A phenylalanine next to a leucine gives one loop of the target, 2-amino-4-hydroxy-6-hydroxymethyldihydropteridine pyrophosphokinase from Bacteroidales, a distinctly hydrophobic character. The binder considered here is a nanobody modelled against this loop and the helix that follows it. All structures and outcomes come from prediction rather than measurement, and real binding may differ.

Target sequence: MAKVYLSLGSNLGDRENYLACARDFIKSRIGSIVKESSVYESEPWGFEAESNFLNQVLKVETSLSPAAIMLEISYIESKLGRERTGKGYSSRTIDIDVLFYDHLILYTPELIVPHKQLHKRNFIIEPLKEIAPDFIHPLFSITVTEIAVTCHDESKVWRYEPVNA

Starting nanobody: QVQLVESGGGLVQAGGSLRLSCAASGSIAGANNVGWYRQAPGKQREVVATSLIFGITLYADSVKGRFTISRDNDKNTVDLQMNNLKPEDTADYYCRAVFRRGGPNIDRYWGQGTQVTVSS

Backbone model:
């Protein structure tokens, strides 16, 4: 079984529900969720959007290969109505990224792990640090905590408090 | 296999500058990261600056814009230029080099440290 870290994001429509549906699809199609972070809220970057992003990081145990995970992610995103405008960044019902696949370093057209942006984005690092503070980045050989204290993303990220909790 | 020796610490007034140097007994060219850490009395050791592969440098928020890390693989040195020093920069400063062995396995090497005191 491989241990995979997935980043979920949503900033369009019923964001909480899109995250919940994505978790359900991940359970049925990818593998068991062994840890999940709190949901975090952040302001959109690079464009104007209807609402802030909600983000969550999951630790998933899977028997799927990296290529198979990407096929399942594409399927899940399609089922949850991801839209591409073709004009650059846009609002998304759901966005699923692979942060780590075990400690592999892969640079293929289908998948790049470790995720290239994770050390630059608070909306990834904060939820990741919550569930994997001691995880060693396979390329940089520093911990997630060390990355977090050196991240200079100006975007603010805070824990999201769900209304029906 | 690698020994790290820090130098350049001392007493300096606030607003001043110091340059720390870390000399390695062996090649650091293959290190996945080489960096500076500090520990103030009663606090946990924290990252200050690290030089990663691909020319990536990372800095703690508290030192960004004031400190500059530089790595010289030919001389086997890692330097930390510290400008506009503040009393809160007072700490023992440690050099660290990390080598990847494969998978999750890494080798970490620490220096003995050099003390920096910034007076107000």
């Amino acid at each position: 079984m491989a241990k995979v870290y997935l980043s979920l994001g949503s900033n369009l429509g019923d964001r909480e529900n899109y995250l919940a549906c994505a978790r359900d699809f991940i359970k049925s199609r990818i593998g068991s969720i062994v840890k999940e972070s709190s949901v975090y809220e952040s302001e959109p970057w690079g464009f104007e959007a209807e609402s802030n992003f909600l983000n969550q990081v999951l630790k998933v145990e899977t028997s799927l290969s990296p290529a198979a995970i990407m096929l399942e992610i594409s399927y899940i995103e399609s089922k949850l109505g991801r839209e591409r405008t073709g004009k650059g960044y846009s609002s998304r019902t759901i966005d699923i990224d692979v942060l780590f696949y075990d400690h592999l370093i892969l640079y293929t057209p289908e998948l790049i792990v470790p995720h290239k942006q994770l050390h630059k984005r608070n909306f990834i690092i904060e939820p990741l640090k919550e569930i994997a503070p001691d995880f060693i980045h396979p390329l940089f050989s520093i911990t997630v905590t060390e990355i977090a204290v050196t991240c200079h993303d100006e975007s603010k990220v805070w824990r999201y408090e769900p209304v029906n909790a | 296999q690698v020994q790290l020796v820090e130098s350049g610490g001392g007493l300096v007034q606030a607003g001043g500058s110091l340059r720390l140097s870390c000399a390695a007994s062996g090649s650091i060219a293959g290190a996945n990261n080489v960096g500076w850490y500090r520990q103030a009395p009663g606090k946990q050791r924290e990252v200050v600056a690290t030089s990663l592969i691909f020319g990536i440098t990372l800095y703690a928020d508290s030192v960004k814009g004031r400190f500059t890390i530089s790595r010289d693989n030919d001389k086997n040195t890692v330097d930390l230029q510290m400008n506009n020093l503040k009393p809160e920069d007072t700490a023992d400063y440690y050099c660290r080099a990390v080598f990847r062995r494969g998978g999750p396995n890494i080798d970490r090497y620490w220096g003995q440290g050099t003390q920096v005191t910034v007076s107000s």

Residues are numbered sequentially along each chain, not by an antibody scheme. At the outset, the nanobody's CDR2 residues L52, I53, F54 and I56 cover target L139 and F140, while N32 and N33 in CDR1 hydrogen-bond to the loop's backbone. Binder Y37 and R96 meet E146 on the target helix. Each mutant is made from, and compared with, the best design so far, called the working design.

## N32→H

The CDR1 swap N32→H is inferior by the score. Asparagine hydrogen-bonds to the backbone of target L139 and rests against S141, whereas the histidine mutant cannot be placed reliably. The bulkier ring may fit poorly where a small amide approaches the main chain.

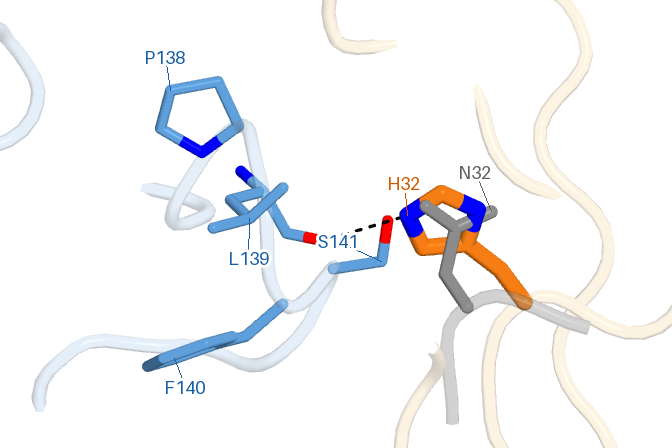
N32→H beside target P138, L139, F140 and S141, with the old side chain in gray, the new one in orange and the target residues in blue. Each close-up shows one of several predicted models, with close polar atoms joined by dashes; the discussion ignores those that don't recur across predictions.

## R100→N

In CDR3, R100→N gives an inferior mutant. Arginine only grazes target I105, P138 and S141, and asparagine gains a hydrogen bond to the P138 backbone. The contacts therefore do not explain the decline.

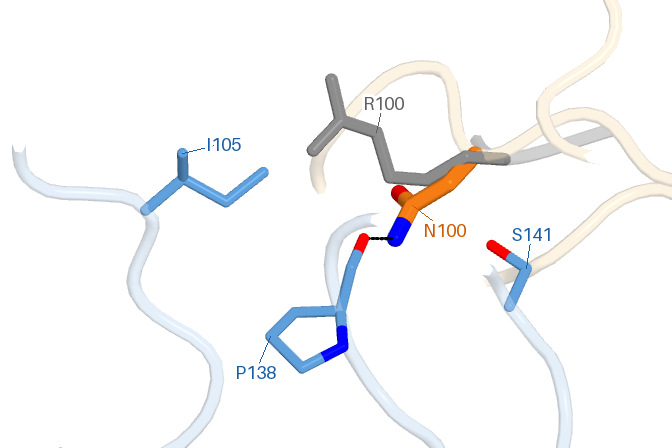
R100→N with target I105, P138 and S141.

## I56→L/R96→A/V98→Y

By the score, I56→L/R96→A/V98→Y is far inferior, and its binding geometry is uncertain. In the working design, I56 lies against target F140, R96 forms a salt bridge with target E146, and V98 skims target S141. Alanine cannot keep the charge pair, a plausible cost, but the altered branching at 56 or the large ring at 98 could also contribute.

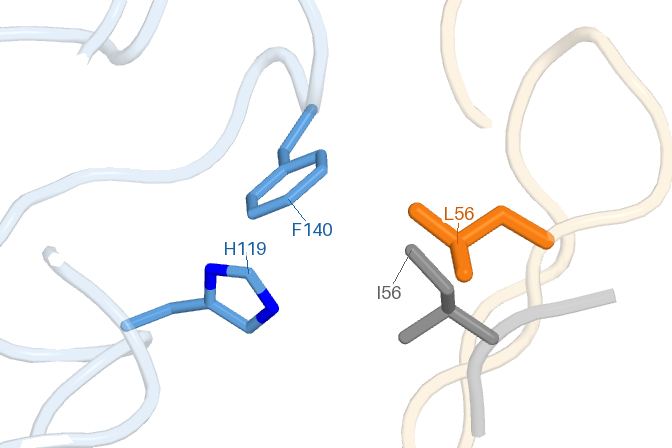
I56→L near target H119 and F140.

## N32→T/I53→Y/R96→E

The mutant N32→T/I53→Y/R96→E proves greatly inferior, with no dependable pose. Binder N32 and I53 originally hold target L139 through a backbone hydrogen bond and nonpolar contact, respectively. Glutamate at 96 would also face target E146 with a like charge. Repulsion is a reasonable suspicion, although the swaps are not separated.

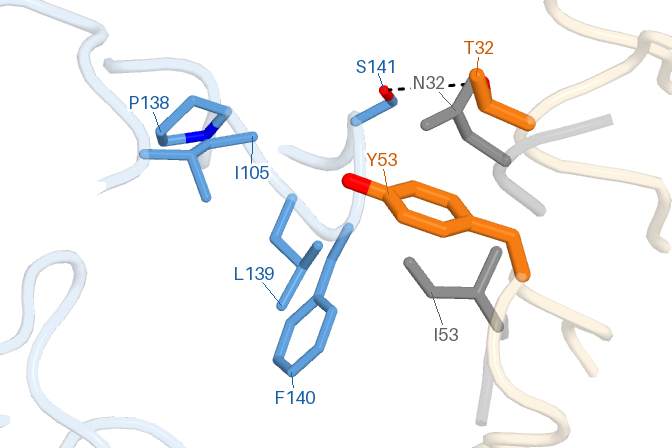
N32→T and I53→Y beside target I105 and the stretch from P138 to S141.

## L52→F/I56→P/Y59→F

Changing CDR2 by L52→F/I56→P/Y59→F makes the design markedly inferior. L52 and I56 both contact target F140 beforehand, and the Y59 backbone hydrogen-bonds to target H152; afterwards the complex is too uncertain to assign contacts. A ring at 52 may crowd the site, and proline may distort the binder's loop.

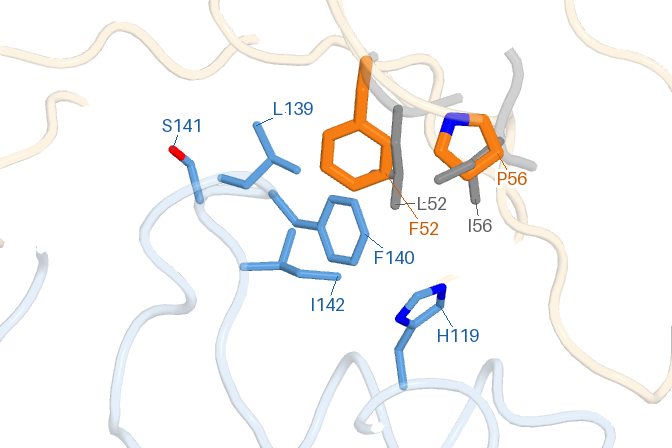
L52→F and I56→P around target L139, F140 and I142.

## R96→E/R100→M/G103→M

The CDR3 combination R96→E/R100→M/G103→M is far inferior by the score and yields no trustworthy placement. Binder R100 and G103 have only glancing contacts to lose, the latter with target H103, while R96 has its salt bridge. Every mutant so far that removes this arginine fares badly, which suggests that the charge matters, though other swaps always accompany its loss.

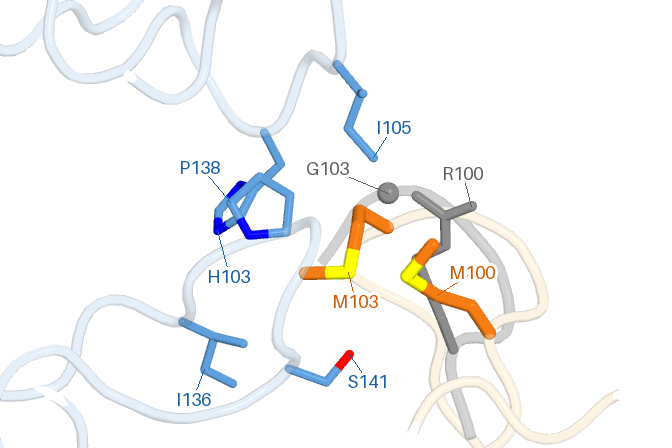
R100→M and G103→M near target H103, I105, P138 and S141.

## N33→Q

With N33→Q, the mutant is superior by the score and becomes the working design. Glutamine, one methylene longer, keeps this CDR1 position against target I142 but gives up the hydrogen bonds to the backbone of F140 and S141. Binder V47 also loses contact with target V149. These losses do not account for the gain, but they show that those hydrogen bonds are dispensable in the model.

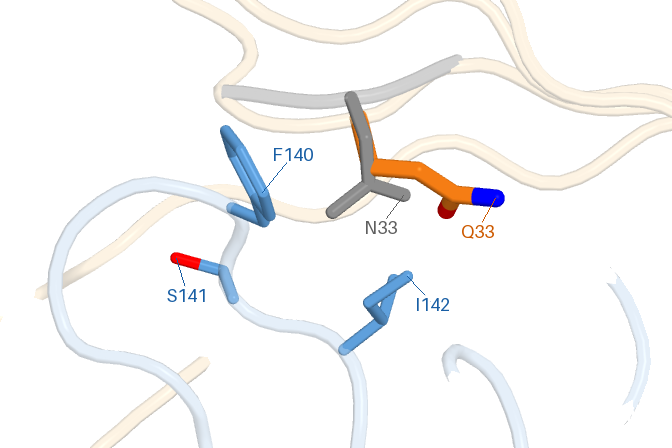
N33→Q alongside target F140, S141 and I142.

## R108→Y

Introducing R108→Y in CDR3 leaves the design much inferior. Arginine only brushes target I136 and T143, yet with tyrosine the nanobody has no well-defined position. Such light contacts offer little explanation for so large an effect.

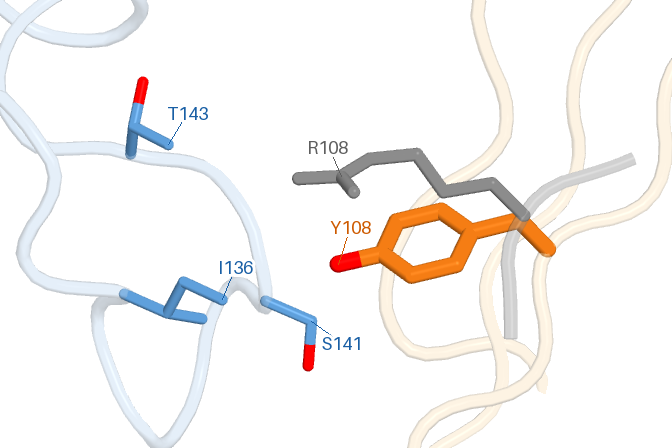
R108→Y with target I136, S141 and T143.

## I106→V

The swap I106→V is superior and is carried forward. Isoleucine in this CDR3 position leans on target I136; valine keeps that contact and adds one with target S141. Removing a carbon while retaining a branched, nonpolar side chain may let the loop settle more closely.

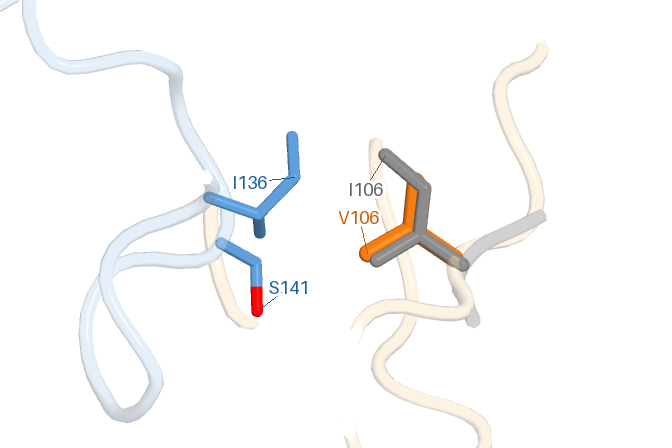
I106→V beside target I136 and S141.

## R108→Y with V106

Repeated on the new working design, R108→Y is inferior by the score. This time a pose is predicted, but tyrosine merely skims target I136, as arginine does. The swap removes a charge and appears to offer no new interaction in return.

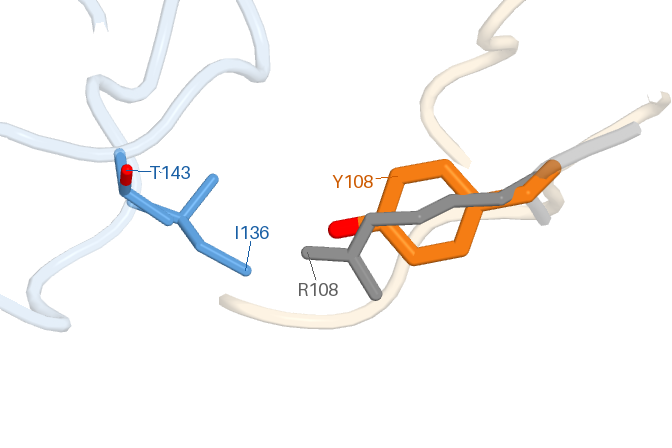
R108→Y near target I136 and T143.

## Y59→K

By the score, Y59→K is about level with the working design, which retains tyrosine. Both residues hydrogen-bond to target H152 through their own backbone, which probably explains why this CDR2 position accepts such a different side chain.

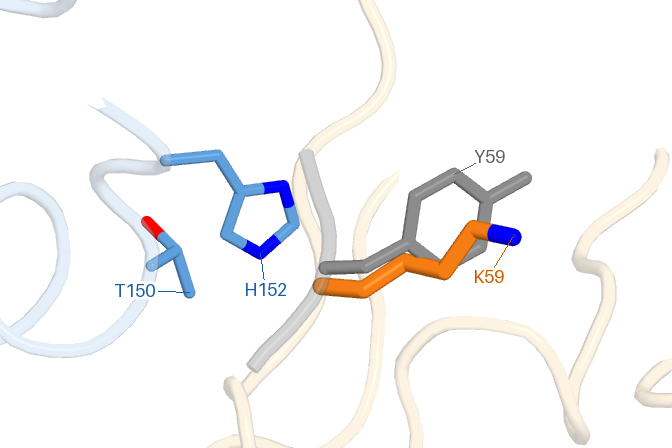
Y59→K with target T150 and H152.

## Y59→T/G103→H/V106→Q

Together, Y59→T/G103→H/V106→Q produce a far inferior mutant. Threonine preserves the backbone bond to target H152, while the binder's new histidine finds no steady partner where glycine grazed target H103. Glutamine at 106 gains a hydrogen bond to target S141 but leaves target I136, and binder N32 no longer rests on S141. Trading a nonpolar contact for a polar one may be costly, although no swap can be blamed alone.

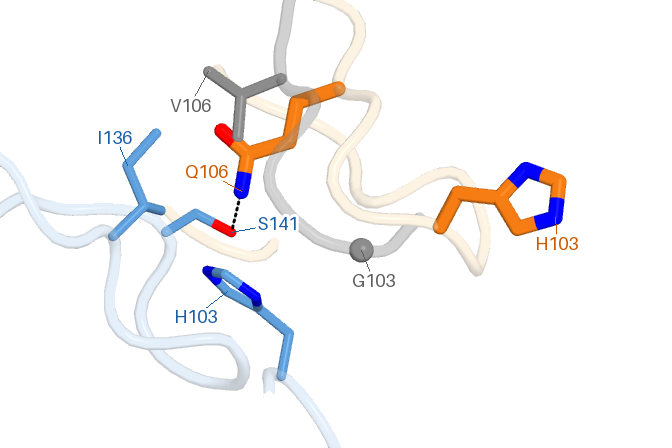
V106→Q and G103→H near target H103, I136 and S141.

## I53→Y

On its own, I53→Y is inferior to the working design. Tyrosine still meets target L139, but binder V98 and V106 both lose their packing against target S141. The larger CDR2 side chain may shift the nanobody enough to loosen CDR3.

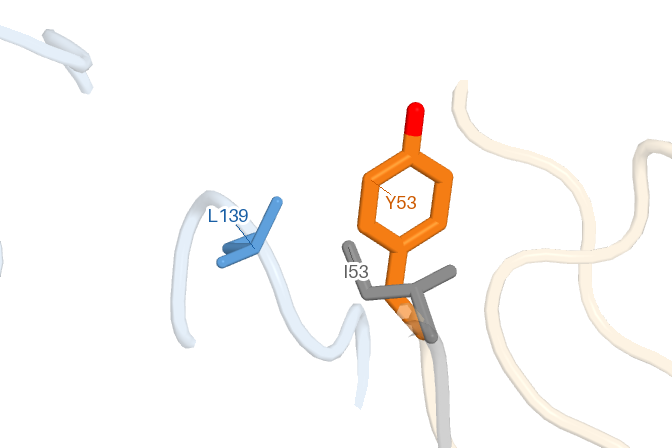
I53→Y against target L139.

## V98→G/R100→P/R108→Y

The mutant V98→G/R100→P/R108→Y is superior by the score, and all three swaps enter the working design. Glycine keeps only a trace of valine's contact with target S141. Proline gives up the hydrogen bond that R100 by now makes to the target P138 backbone, and only grazes S141. Y108, however, lies against S141 and hydrogen-bonds to its backbone, where arginine had just brushed target I136. Binder N32 loses its packing on S141.

Since tyrosine alone is unfavorable in both earlier settings, its value seems to depend on its neighbors. Glycine may free space and proline may reshape CDR3 so that the ring can reach the serine, but their separate contributions are unknown.

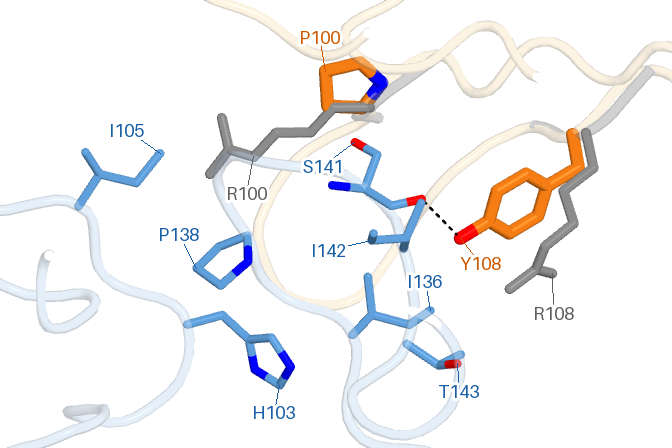
R100→P and R108→Y among target I136, P138, S141 and T143.

## L58→N

An inferior mutant results from L58→N in CDR2. Asparagine, like leucine, touches target T150. Elsewhere, binder V47 gains contact with target V149 while binder Y108 loses its packing on target S141. A polar amide may suit this spot on the helix less well than leucine does.

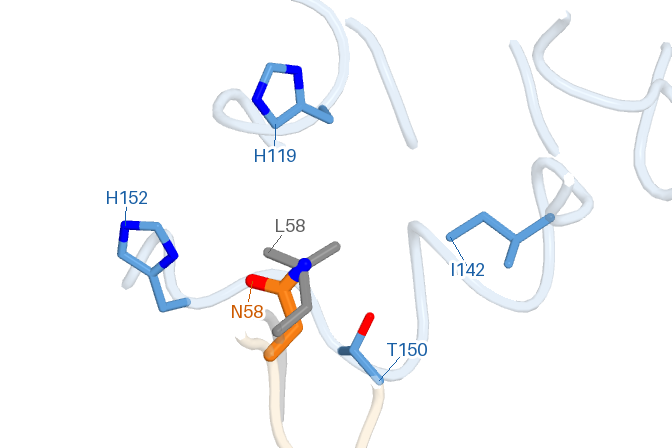
L58→N near target I142, T150 and H152.

## I56→V/L58→D/Y108→W

By the score, I56→V/L58→D/Y108→W is inferior by a wide margin, and no reliable complex emerges. The original residues contact target F140, T150 and S141, respectively, so the swaps touch separate parts of the site at once. Valine offers less surface, aspartate puts a charge at a packing position, and tryptophan lacks tyrosine's hydroxyl; any of these could matter.

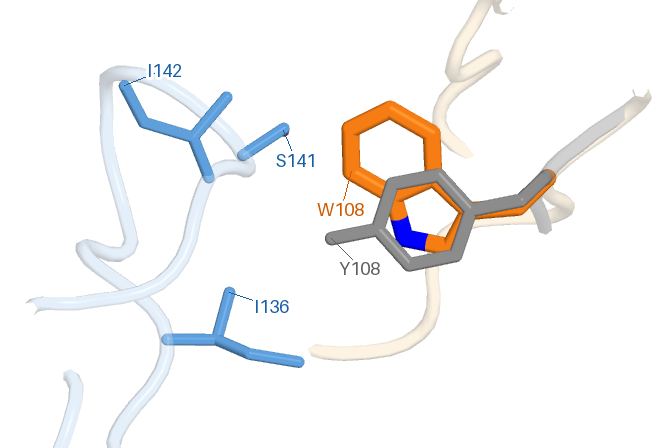
Y108→W, laid onto the earlier design's pose, with target I136, S141 and I142.

## L58→I

The isomeric swap L58→I is inferior by the score. Contact with target T150 persists, and binder D61 gains a hydrogen bond to target H152, so the contacts give no clear cause. Taken with the asparagine result, this suggests that leucine's shape matters, and that hydrophobicity alone is insufficient.

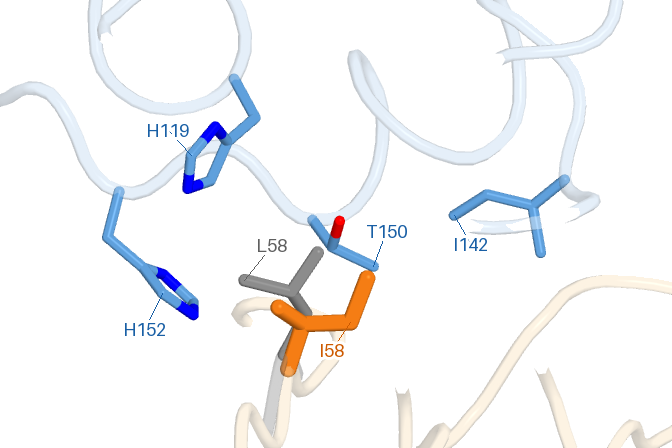
L58→I near target I142, T150 and H152.

## What the target favors

The best design carries N33→Q/V98→G/R100→P/I106→V/R108→Y. It is far superior to the start by the score, and its interface is predicted with confidence.

Final nanobody: QVQLVESGGGLVQAGGSLRLSCAASGSIAGANQVGWYRQAPGKQREVVATSLIFGITLYADSVKGRFTISRDNDKNTVDLQMNNLKPEDTADYYCRAGFPRGGPNVDYYWGQGTQVTVSS

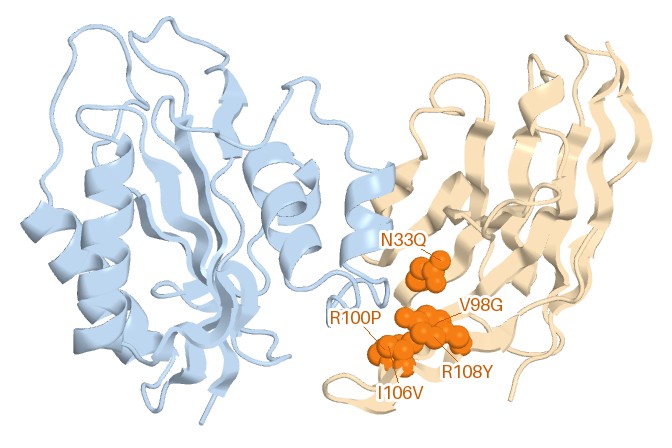
The final complex, with the target in pale blue, the binder in pale orange and the side chains that differ from the start as orange spheres.

The predictions favor a nonpolar cover for target L139, F140 and I142, supplied by binder L52, I53, F54 and I56, with Q33 against I142 and the small amide of N32 bonded to the L139 backbone. On the helix, they favor binder R96 and Y37 as charged and hydrogen-bonding partners for target E146, and leucine at 58 against target T150. Binder position 59 reaches target H152 through its backbone and tolerates lysine. In CDR3, the preferred arrangement places a compact V106 against target I136 and S141, and Y108 against S141 in the company of G98 and P100.

The same predictions argue against rings at binder positions 32 and 53, asparagine or isoleucine at 58, asparagine at 100, and tyrosine at 108 without its accompanying swaps. Removing the positive charge at 96, altering I56 or making 106 polar also looks unfavorable, although that evidence comes only from combined swaps. An added hydrogen bond is by itself a poor guide at this site, where predicted binding appears to depend more on how the loops fit together.